Scientist: The target is a DUF2218 domain-containing protein from Mycolicibacterium, possibly just one domain of it. Its sequence is MATETISTARVVTKRAPRYGKQLVSHLSRRSVGHWDPDTSTGTLNMSGGAAHVTLTSTVEALLLEIRAADTDIANYEDVLGRHLVRFADRDELHVQWERSDGTTGTAQ

Our starting nanobody, numbered sequentially along the chain, is QVQLQESGGGLVQAGGSLRLSCVASGRTSGLNPMVWFRQAPGKERKFVAAISGHFTIYAESVKGRFTISRDNAKNTVHLQMNSLKPEDTAVYYCHSVDSSRIKSYWGKGTQVTVSS

Predicted starting complex, target first:
């Protein structure tokens, strides 16, 4: 049985609400997602509930959280991180994930 | 069902401090992030601070003065507000999301009034 792990990342960018909205919009084509423009927050339910993602943004940073099985968490980190880096190409972002079990997450 | 309840607001002189609390009750596992917003009369609701995992984010107008922290054992988030200014006068709202149910929650708010 897989144990649920939480992985979080903080991405400093002046375009956090823009990238957060874009990420939710893009991934909602194959997931269930919602973006709230009044609070600049979003959610995704990916792979039929296998991963749950929250996004919280301000004008200066984007916080991402993934909840998924420990056996899958690295893949979801990679999906979210690679898309974000691609959307924000000119910002040259780096994403470092930190996991609730104390292990180092992946990076993109 | 989740409920968020803010407390700790009140009237304070400029330069003073207040500590707000937001207690979550009900099925609270999976609530993340925990966020403070504020709304001044006639203005839009604005982001103040958030905590997710070990990360914190602050609005520029409160950096260095406000500190957000979380006590997971008590399902409580705090906002320590120091060096308060009249511009900090607002209703402060606690907000969170449960991504497993794709649902967001708001508290009813607590009034903070900073007199000059």
């Amino acid at each position: 049985m897989a144990t649920e792990t939480i992985s979080t990342a903080r991405v400093v960018t002046k375009r956090a609400p823009r990238y957060g909205k874009q990420l939710v919009s893009h991934l909602s084509r194959r997931s269930v997602g919602h973006w709230d423009p009044d609070t600049s927050t979003g959610t995704l339910n990916m792979s039929g509930g296998a991963a749950h993602v929250t996004l919280t943004s301000t004008v200066e940073a984007l916080l991402l959280e993934i909840r998924a099985a420990d056996t899958d968490i690295a893949n979801y980190e990679d999906v979210l991180g690679r898309h974000l880096v691609r959307f924000a190409d000119r910002d040259e972002l780096h994403v470092q994930w930190e996991r609730s079990d104390g292990t180092t997450g992946t990076a993109q | 069902q989740v409920q968020l309840q803010e407390s700790g607001g009140g009237l304070v002189q400029a330069g003073g401090s207040l500590r707000l609390s937001c207690v979550a009750s009900g099925r609270t596992s999976g609530l993340n992030p925990m966020v403070w917003f504020r709304q001044a009369p006639g203005k839009e609701r604005k982001f103040v601070a958030a905590i997710s995992g070990h990360f914190t984010i602050y609005a520029e107008s409160v950096k260095g003065r406000f500190t957000i922290s979380r006590d997971n054992a008590k399902n409580t988030v705090h906002l320590q507000m120091n060096s308060l200014k009249p511009e900090d006068t607002a209703v402060y709202y606690c907000h969170s999301v449960d991504s497993s149910r794709i649902k967001s929650y708001w508290g009813k708010g607590t009034q903070v009034t900073v007199s000059s």

Where is the site?

Colleague: Mostly on the target's beta strands, plus adjoining loops. All structures and binding effects here are computed predictions, not measurements.

Scientist: Would N32H in CDR1, with G53N and T56K in CDR2, leave the nanobody binding any differently from the start?

Colleague: Yes, more weakly, by prediction. Neither version has a reliable placement on the target, so contacts can't explain it.

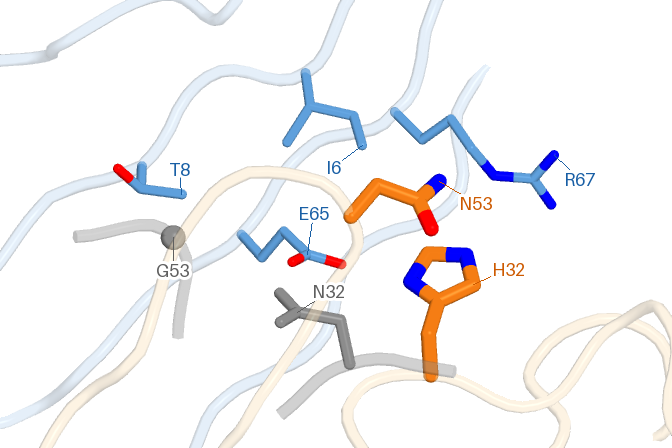
N32H and G53N near target I6, T8, E65 and R67, with old side chains gray, new ones orange and target residues blue. These views use one predicted model apiece and draw its polar contacts as dashes; the text counts only contacts that most of the models share.

Scientist: Do F55R in CDR2 and I102V in CDR3 strengthen binding?

Colleague: No, predicted binding gets weaker. The placement stays uncertain, and neither mutation can be singled out.

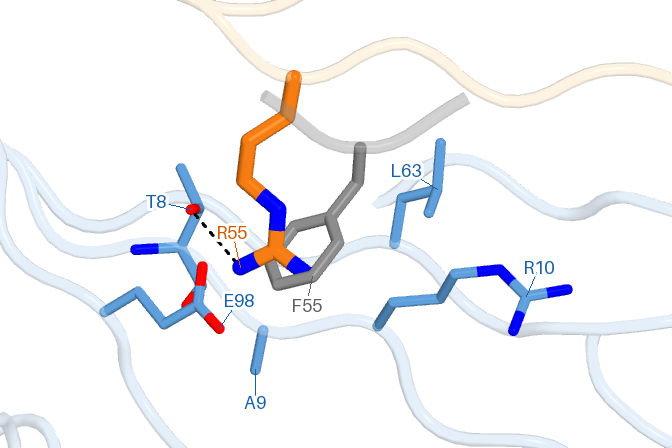
F55R near target T8, A9, R10 and E98.

Scientist: Up, down, or flat after G30R in CDR1?

Colleague: Flat, in the model. Adding a positive side chain doesn't settle the docking, so G30 stays.

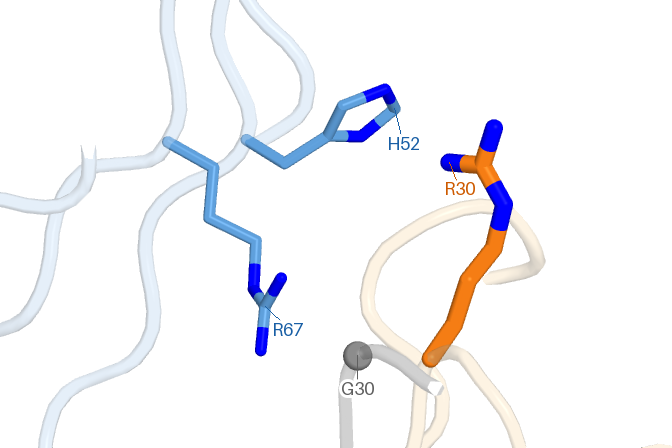
G30R near target H52 and R67.

Scientist: What happens if we go with F55N alone?

Colleague: Predicted binding weakens. There are still no dependable contacts, but losing ground with a small polar residue suggests the aromatic ring is useful.

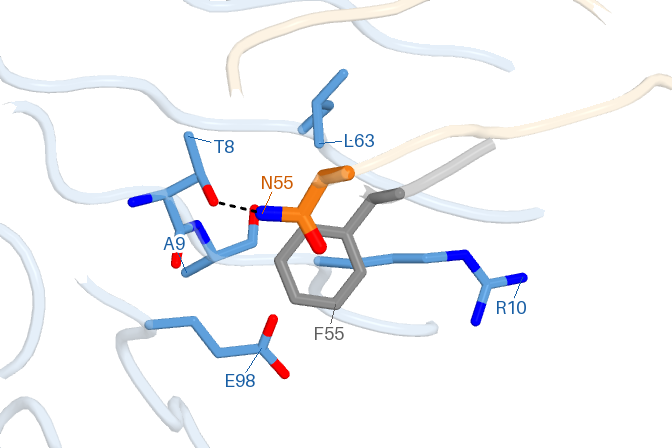
F55N near target T8, A9, R10 and E98.

Scientist: Would S29M and N32D in CDR1, with S52Y in CDR2, make a difference?

Colleague: Yes, they're predicted to bind more weakly, again with no trustworthy docking to interpret. The start remains the running best.

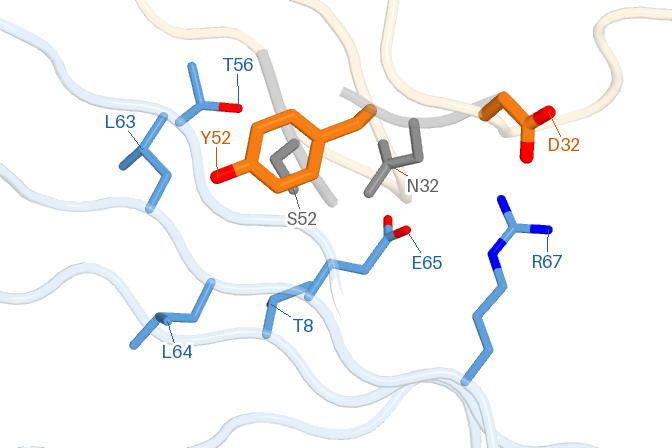
S52Y and N32D near target T56, L63, E65 and R67.

Scientist: Does S52V alone strengthen binding?

Colleague: Yes, in the prediction, and we keep it. The nanobody now takes a definite position, with V52 against target L63 and E65. Replacing a hydroxyl with a compact, greasy branch probably suits that leucine and the glutamate's carbon stem.

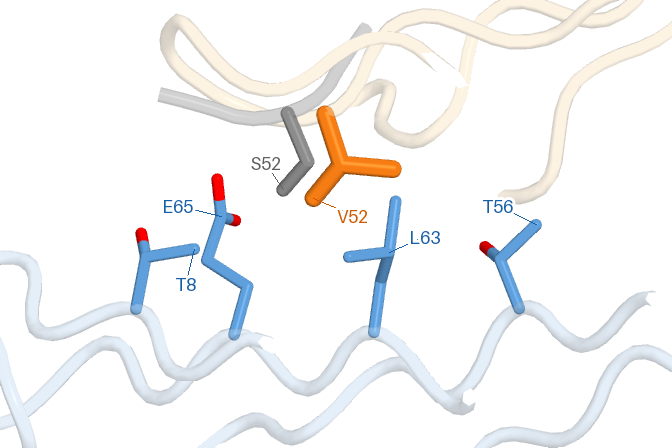
S52V near target T56, L63 and E65.

Scientist: Up, down, or flat after V97L in CDR3?

Colleague: Up, as modelled, so it stays. Valine rests on target T43 and T54, and the longer leucine reaches T41 too. Threonine methyl groups plausibly give it a nonpolar seat. Binder I57 also gains contact with target E60, and binder I102 with target G33 and L44.

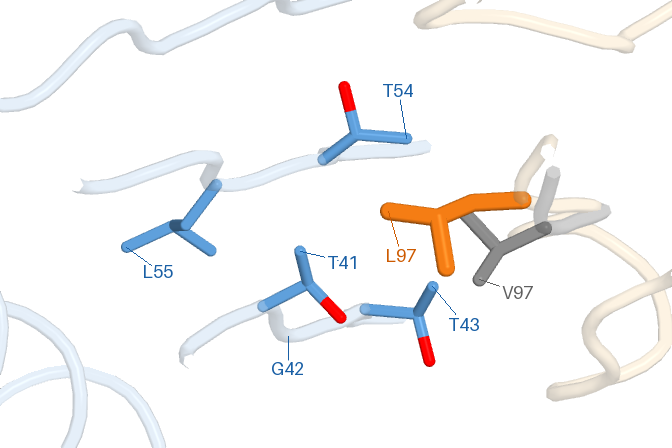
V97L near target T41, T43 and T54.

Scientist: What happens with I57V in CDR2 and S99G in CDR3?

Colleague: Predicted binding improves, and both carry forward. V57 keeps target T58 and L63 but gives up E60 and A61. Where serine pressed on target T43 and H52, glycine skims T43 through N45 and H52 through T54, perhaps letting the loop lie closer. Binder L31 gains a backbone hydrogen bond to target R67, P33 replaces N32 against target E65, and L97 loses target T43. The credit can't be divided.

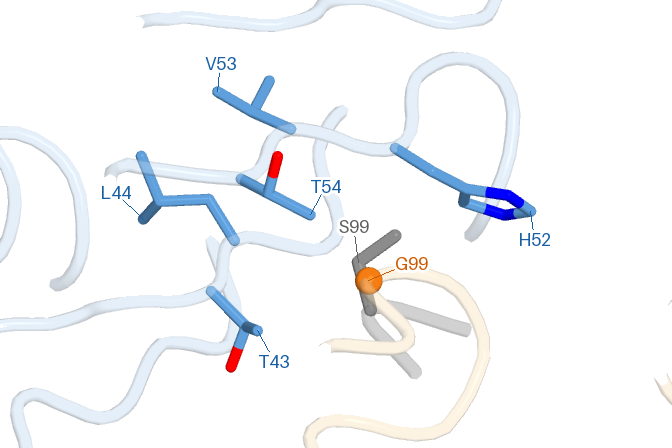
S99G near target T43, L44, H52, V53 and T54.

Scientist: Would D98E in CDR3 bind any differently from the running best?

Colleague: Yes, more weakly, by prediction, so we drop it. Either acid only grazes target T43. Binder L97 regains that threonine, but CDR1 loses L31's bond to target R67 and P33's contact with target E65, so the cost may be indirect.

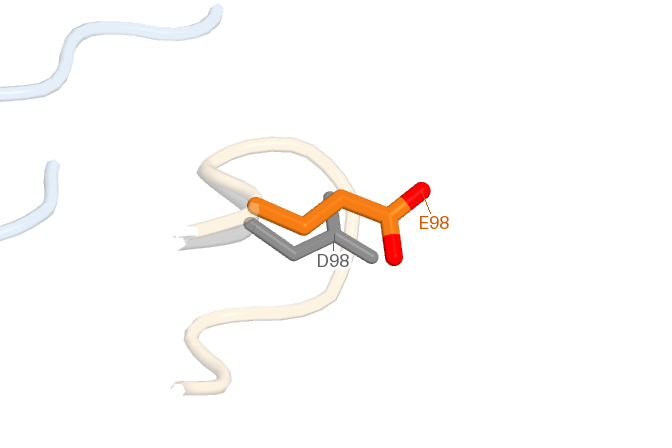
D98E, with no target residue close enough to draw.

Scientist: Does S100R in CDR3 strengthen binding?

Colleague: Yes, computed binding strengthens, and we keep it. Both residues lie against target H52 and hydrogen-bond through the backbone to target N45, so local contacts don't explain the gain. Elsewhere, binder L97 recovers target T43, and N32 displaces P33 at target E65, forming a hydrogen bond.

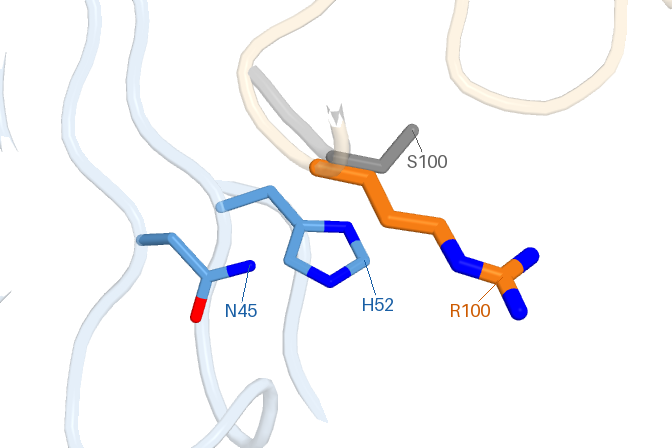
S100R near target N45 and H52.

Scientist: Up, down, or flat after L31R, G53P and L97P, one in each CDR?

Colleague: Far down, in the model. R31 and P53 both reach target I6, and R31's backbone bonds to target R67. But P97 keeps only target T54, losing T41 and T43. Binder N32 loses target E65, and the binder's E60 approaches the target's E60, pairing like charges. Losing the leucine is a plausible cause, though it isn't isolated.

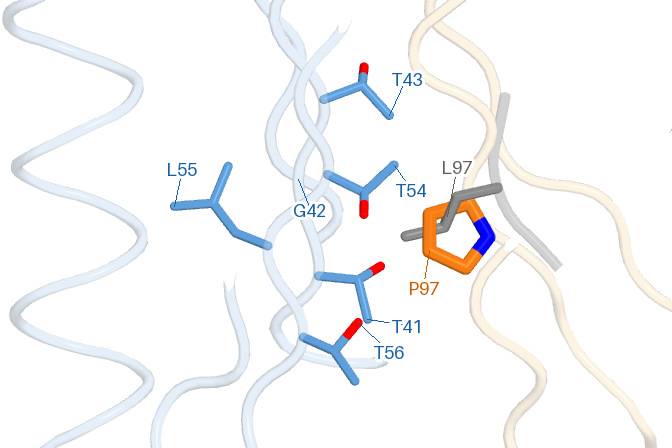
L97P near target T41, T43 and T54.

Scientist: What happens if we go with L31H?

Colleague: Nothing really; predicted binding is roughly unchanged, so leucine stays. It only brushes target R67, whereas histidine bonds there through its backbone and meets target I6. However, binder N32 yields target E65 to P33, and L97 loses target T43. The gains and losses may cancel.

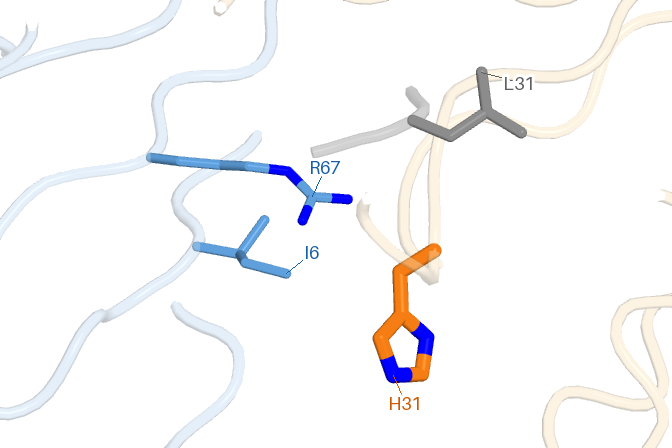
L31H near target I6 and R67, with the old binder laid onto the new pose.

Scientist: Would H54R in CDR2 and S104H in CDR3 change binding?

Colleague: Yes, the prediction is weaker, so neither stays. Both positions previously lacked steady contacts. Now R54 forms a salt bridge with target E98, H104 meets target D36, and binder R100 pairs with target E4. But R100's backbone bond to target N45 goes, as does binder N32's hold on target E65. Exposed salt bridges compete with water and may not repay those losses.

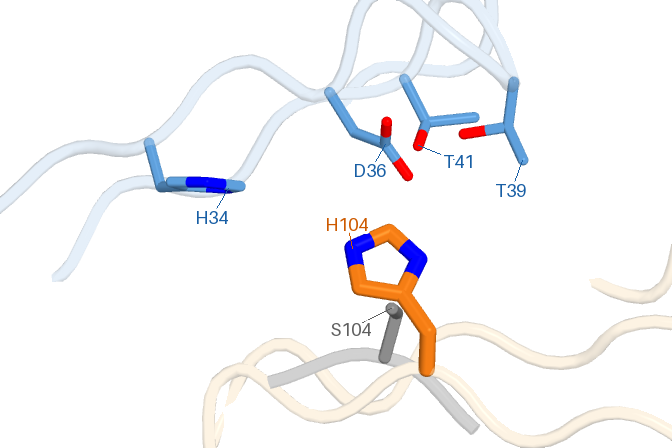
S104H near target H34, D36, T39 and T41.

Scientist: Do G53L, F55L and L97D strengthen binding?

Colleague: No, predicted binding gets much weaker, and the docking becomes unreliable. In the running best, G53 just reaches target T8, F55 covers target T8, A9, R10 and E98, and L97 sits on the threonines. Crowding, losing the ring or burying a charge could each contribute.

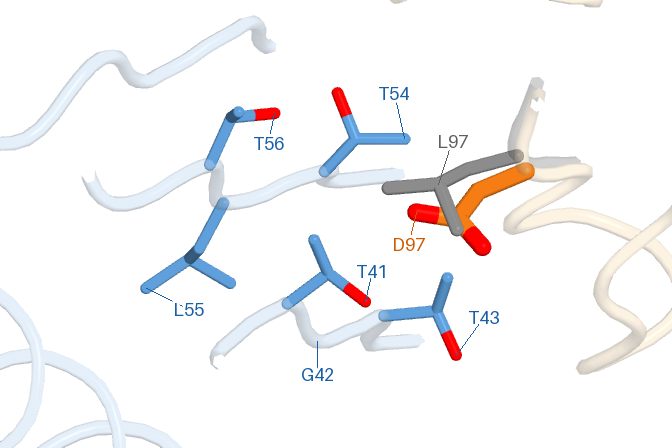
L97D near target T41, T43 and T54.

Scientist: Up, down, or flat after L31T, N32P and M34V in CDR1?

Colleague: Up, by prediction, and all are kept. T31 turns leucine's light touch on target R67 into a backbone hydrogen bond, and binder S29 adds another. P32 surrenders asparagine's bond to target E65 and only grazes R67, while binder P33 settles against E65. Position 34 has no steady contact either way. Proline may stiffen the loop helpfully, but this trial can't separate the mutations.

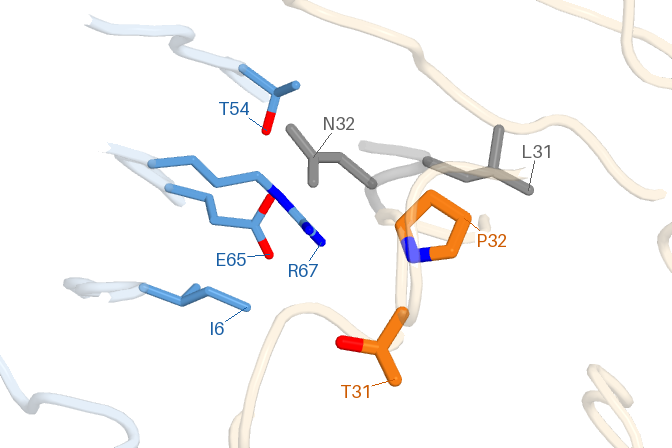
N32P and L31T near target I6, T54, E65 and R67.

Scientist: What happens with G99V in CDR3?

Colleague: Predicted binding gets much weaker, so glycine stays. Valine presses on target T43, H52, V53 and T54, which glycine only skims. Yet binder R100 loses its backbone bond to target N45, S29 its bond to target R67, and P33 its contact with target E65. The bulk probably props the nanobody away from the strands.

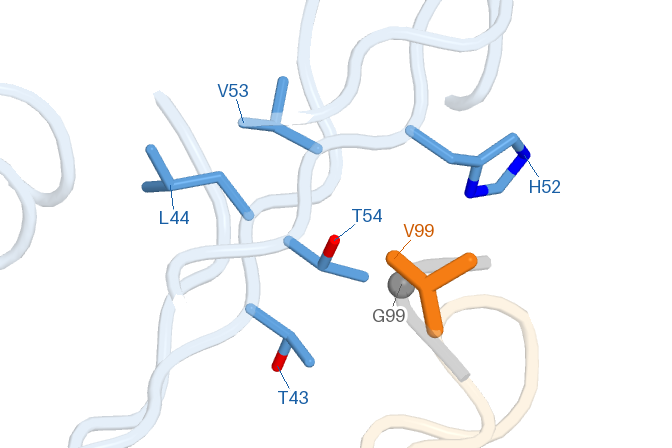
G99V near target T43, H52, V53 and T54.

Scientist: Would R100K bind any differently from the running best?

Colleague: No, essentially no differently in the model, so arginine stays. Lysine preserves the backbone bond to target N45 and the contact with target H52. Either long, positive side chain seems to serve.

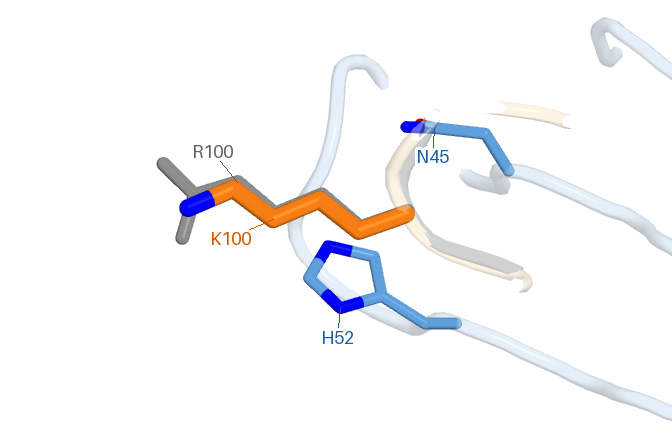
R100K near target N45 and H52.

Scientist: Which design is best overall?

Colleague: The one combining L31T, N32P, M34V, S52V, I57V, V97L, S99G and S100R. It has a confidently modelled interface and is predicted to bind far better than the start: QVQLQESGGGLVQAGGSLRLSCVASGRTSGTPPVVWFRQAPGKERKFVAAIVGHFTVYAESVKGRFTISRDNAKNTVHLQMNSLKPEDTAVYYCHSLDGRRIKSYWGKGTQVTVSS

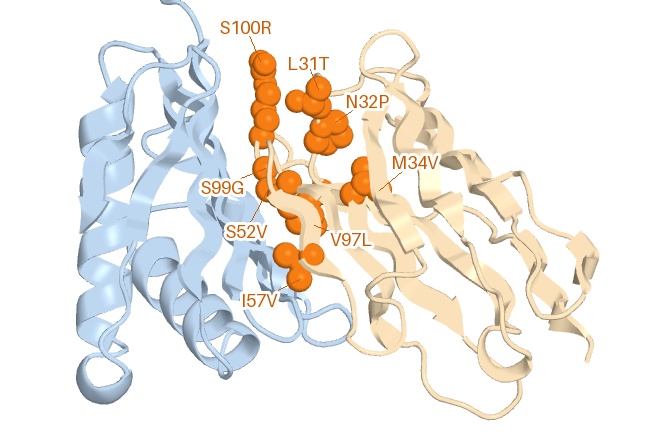
The whole final complex, with the target pale blue, the binder pale orange and side chains differing from the start as orange spheres.

Scientist: So what does this target want from a binder?

Colleague: The predictions favor nonpolar side chains fitted against its strands: valine at 52 on target L63, leucine at 97 on target T41, T43 and T54, and phenylalanine at 55 over target T8 through R10. Binder V57 covers target T58 and L63, and I102 covers target V32, G33 and T43 through N45, though neither position is tested alone. Around them, binder F37, H95 and W106 meet target T39, and binder K63 forms a salt bridge with target E60.

They also favor glycine at 99, arginine or lysine at 100, and backbone hydrogen bonds from 100 to target N45 and from 29 and 31 to target R67. They disfavor valine's bulk at 99, a longer acid at 98, asparagine at 55 and, less certainly, proline or aspartate at 97. Avoid adding contacts at the cost of the backbone bond to target N45.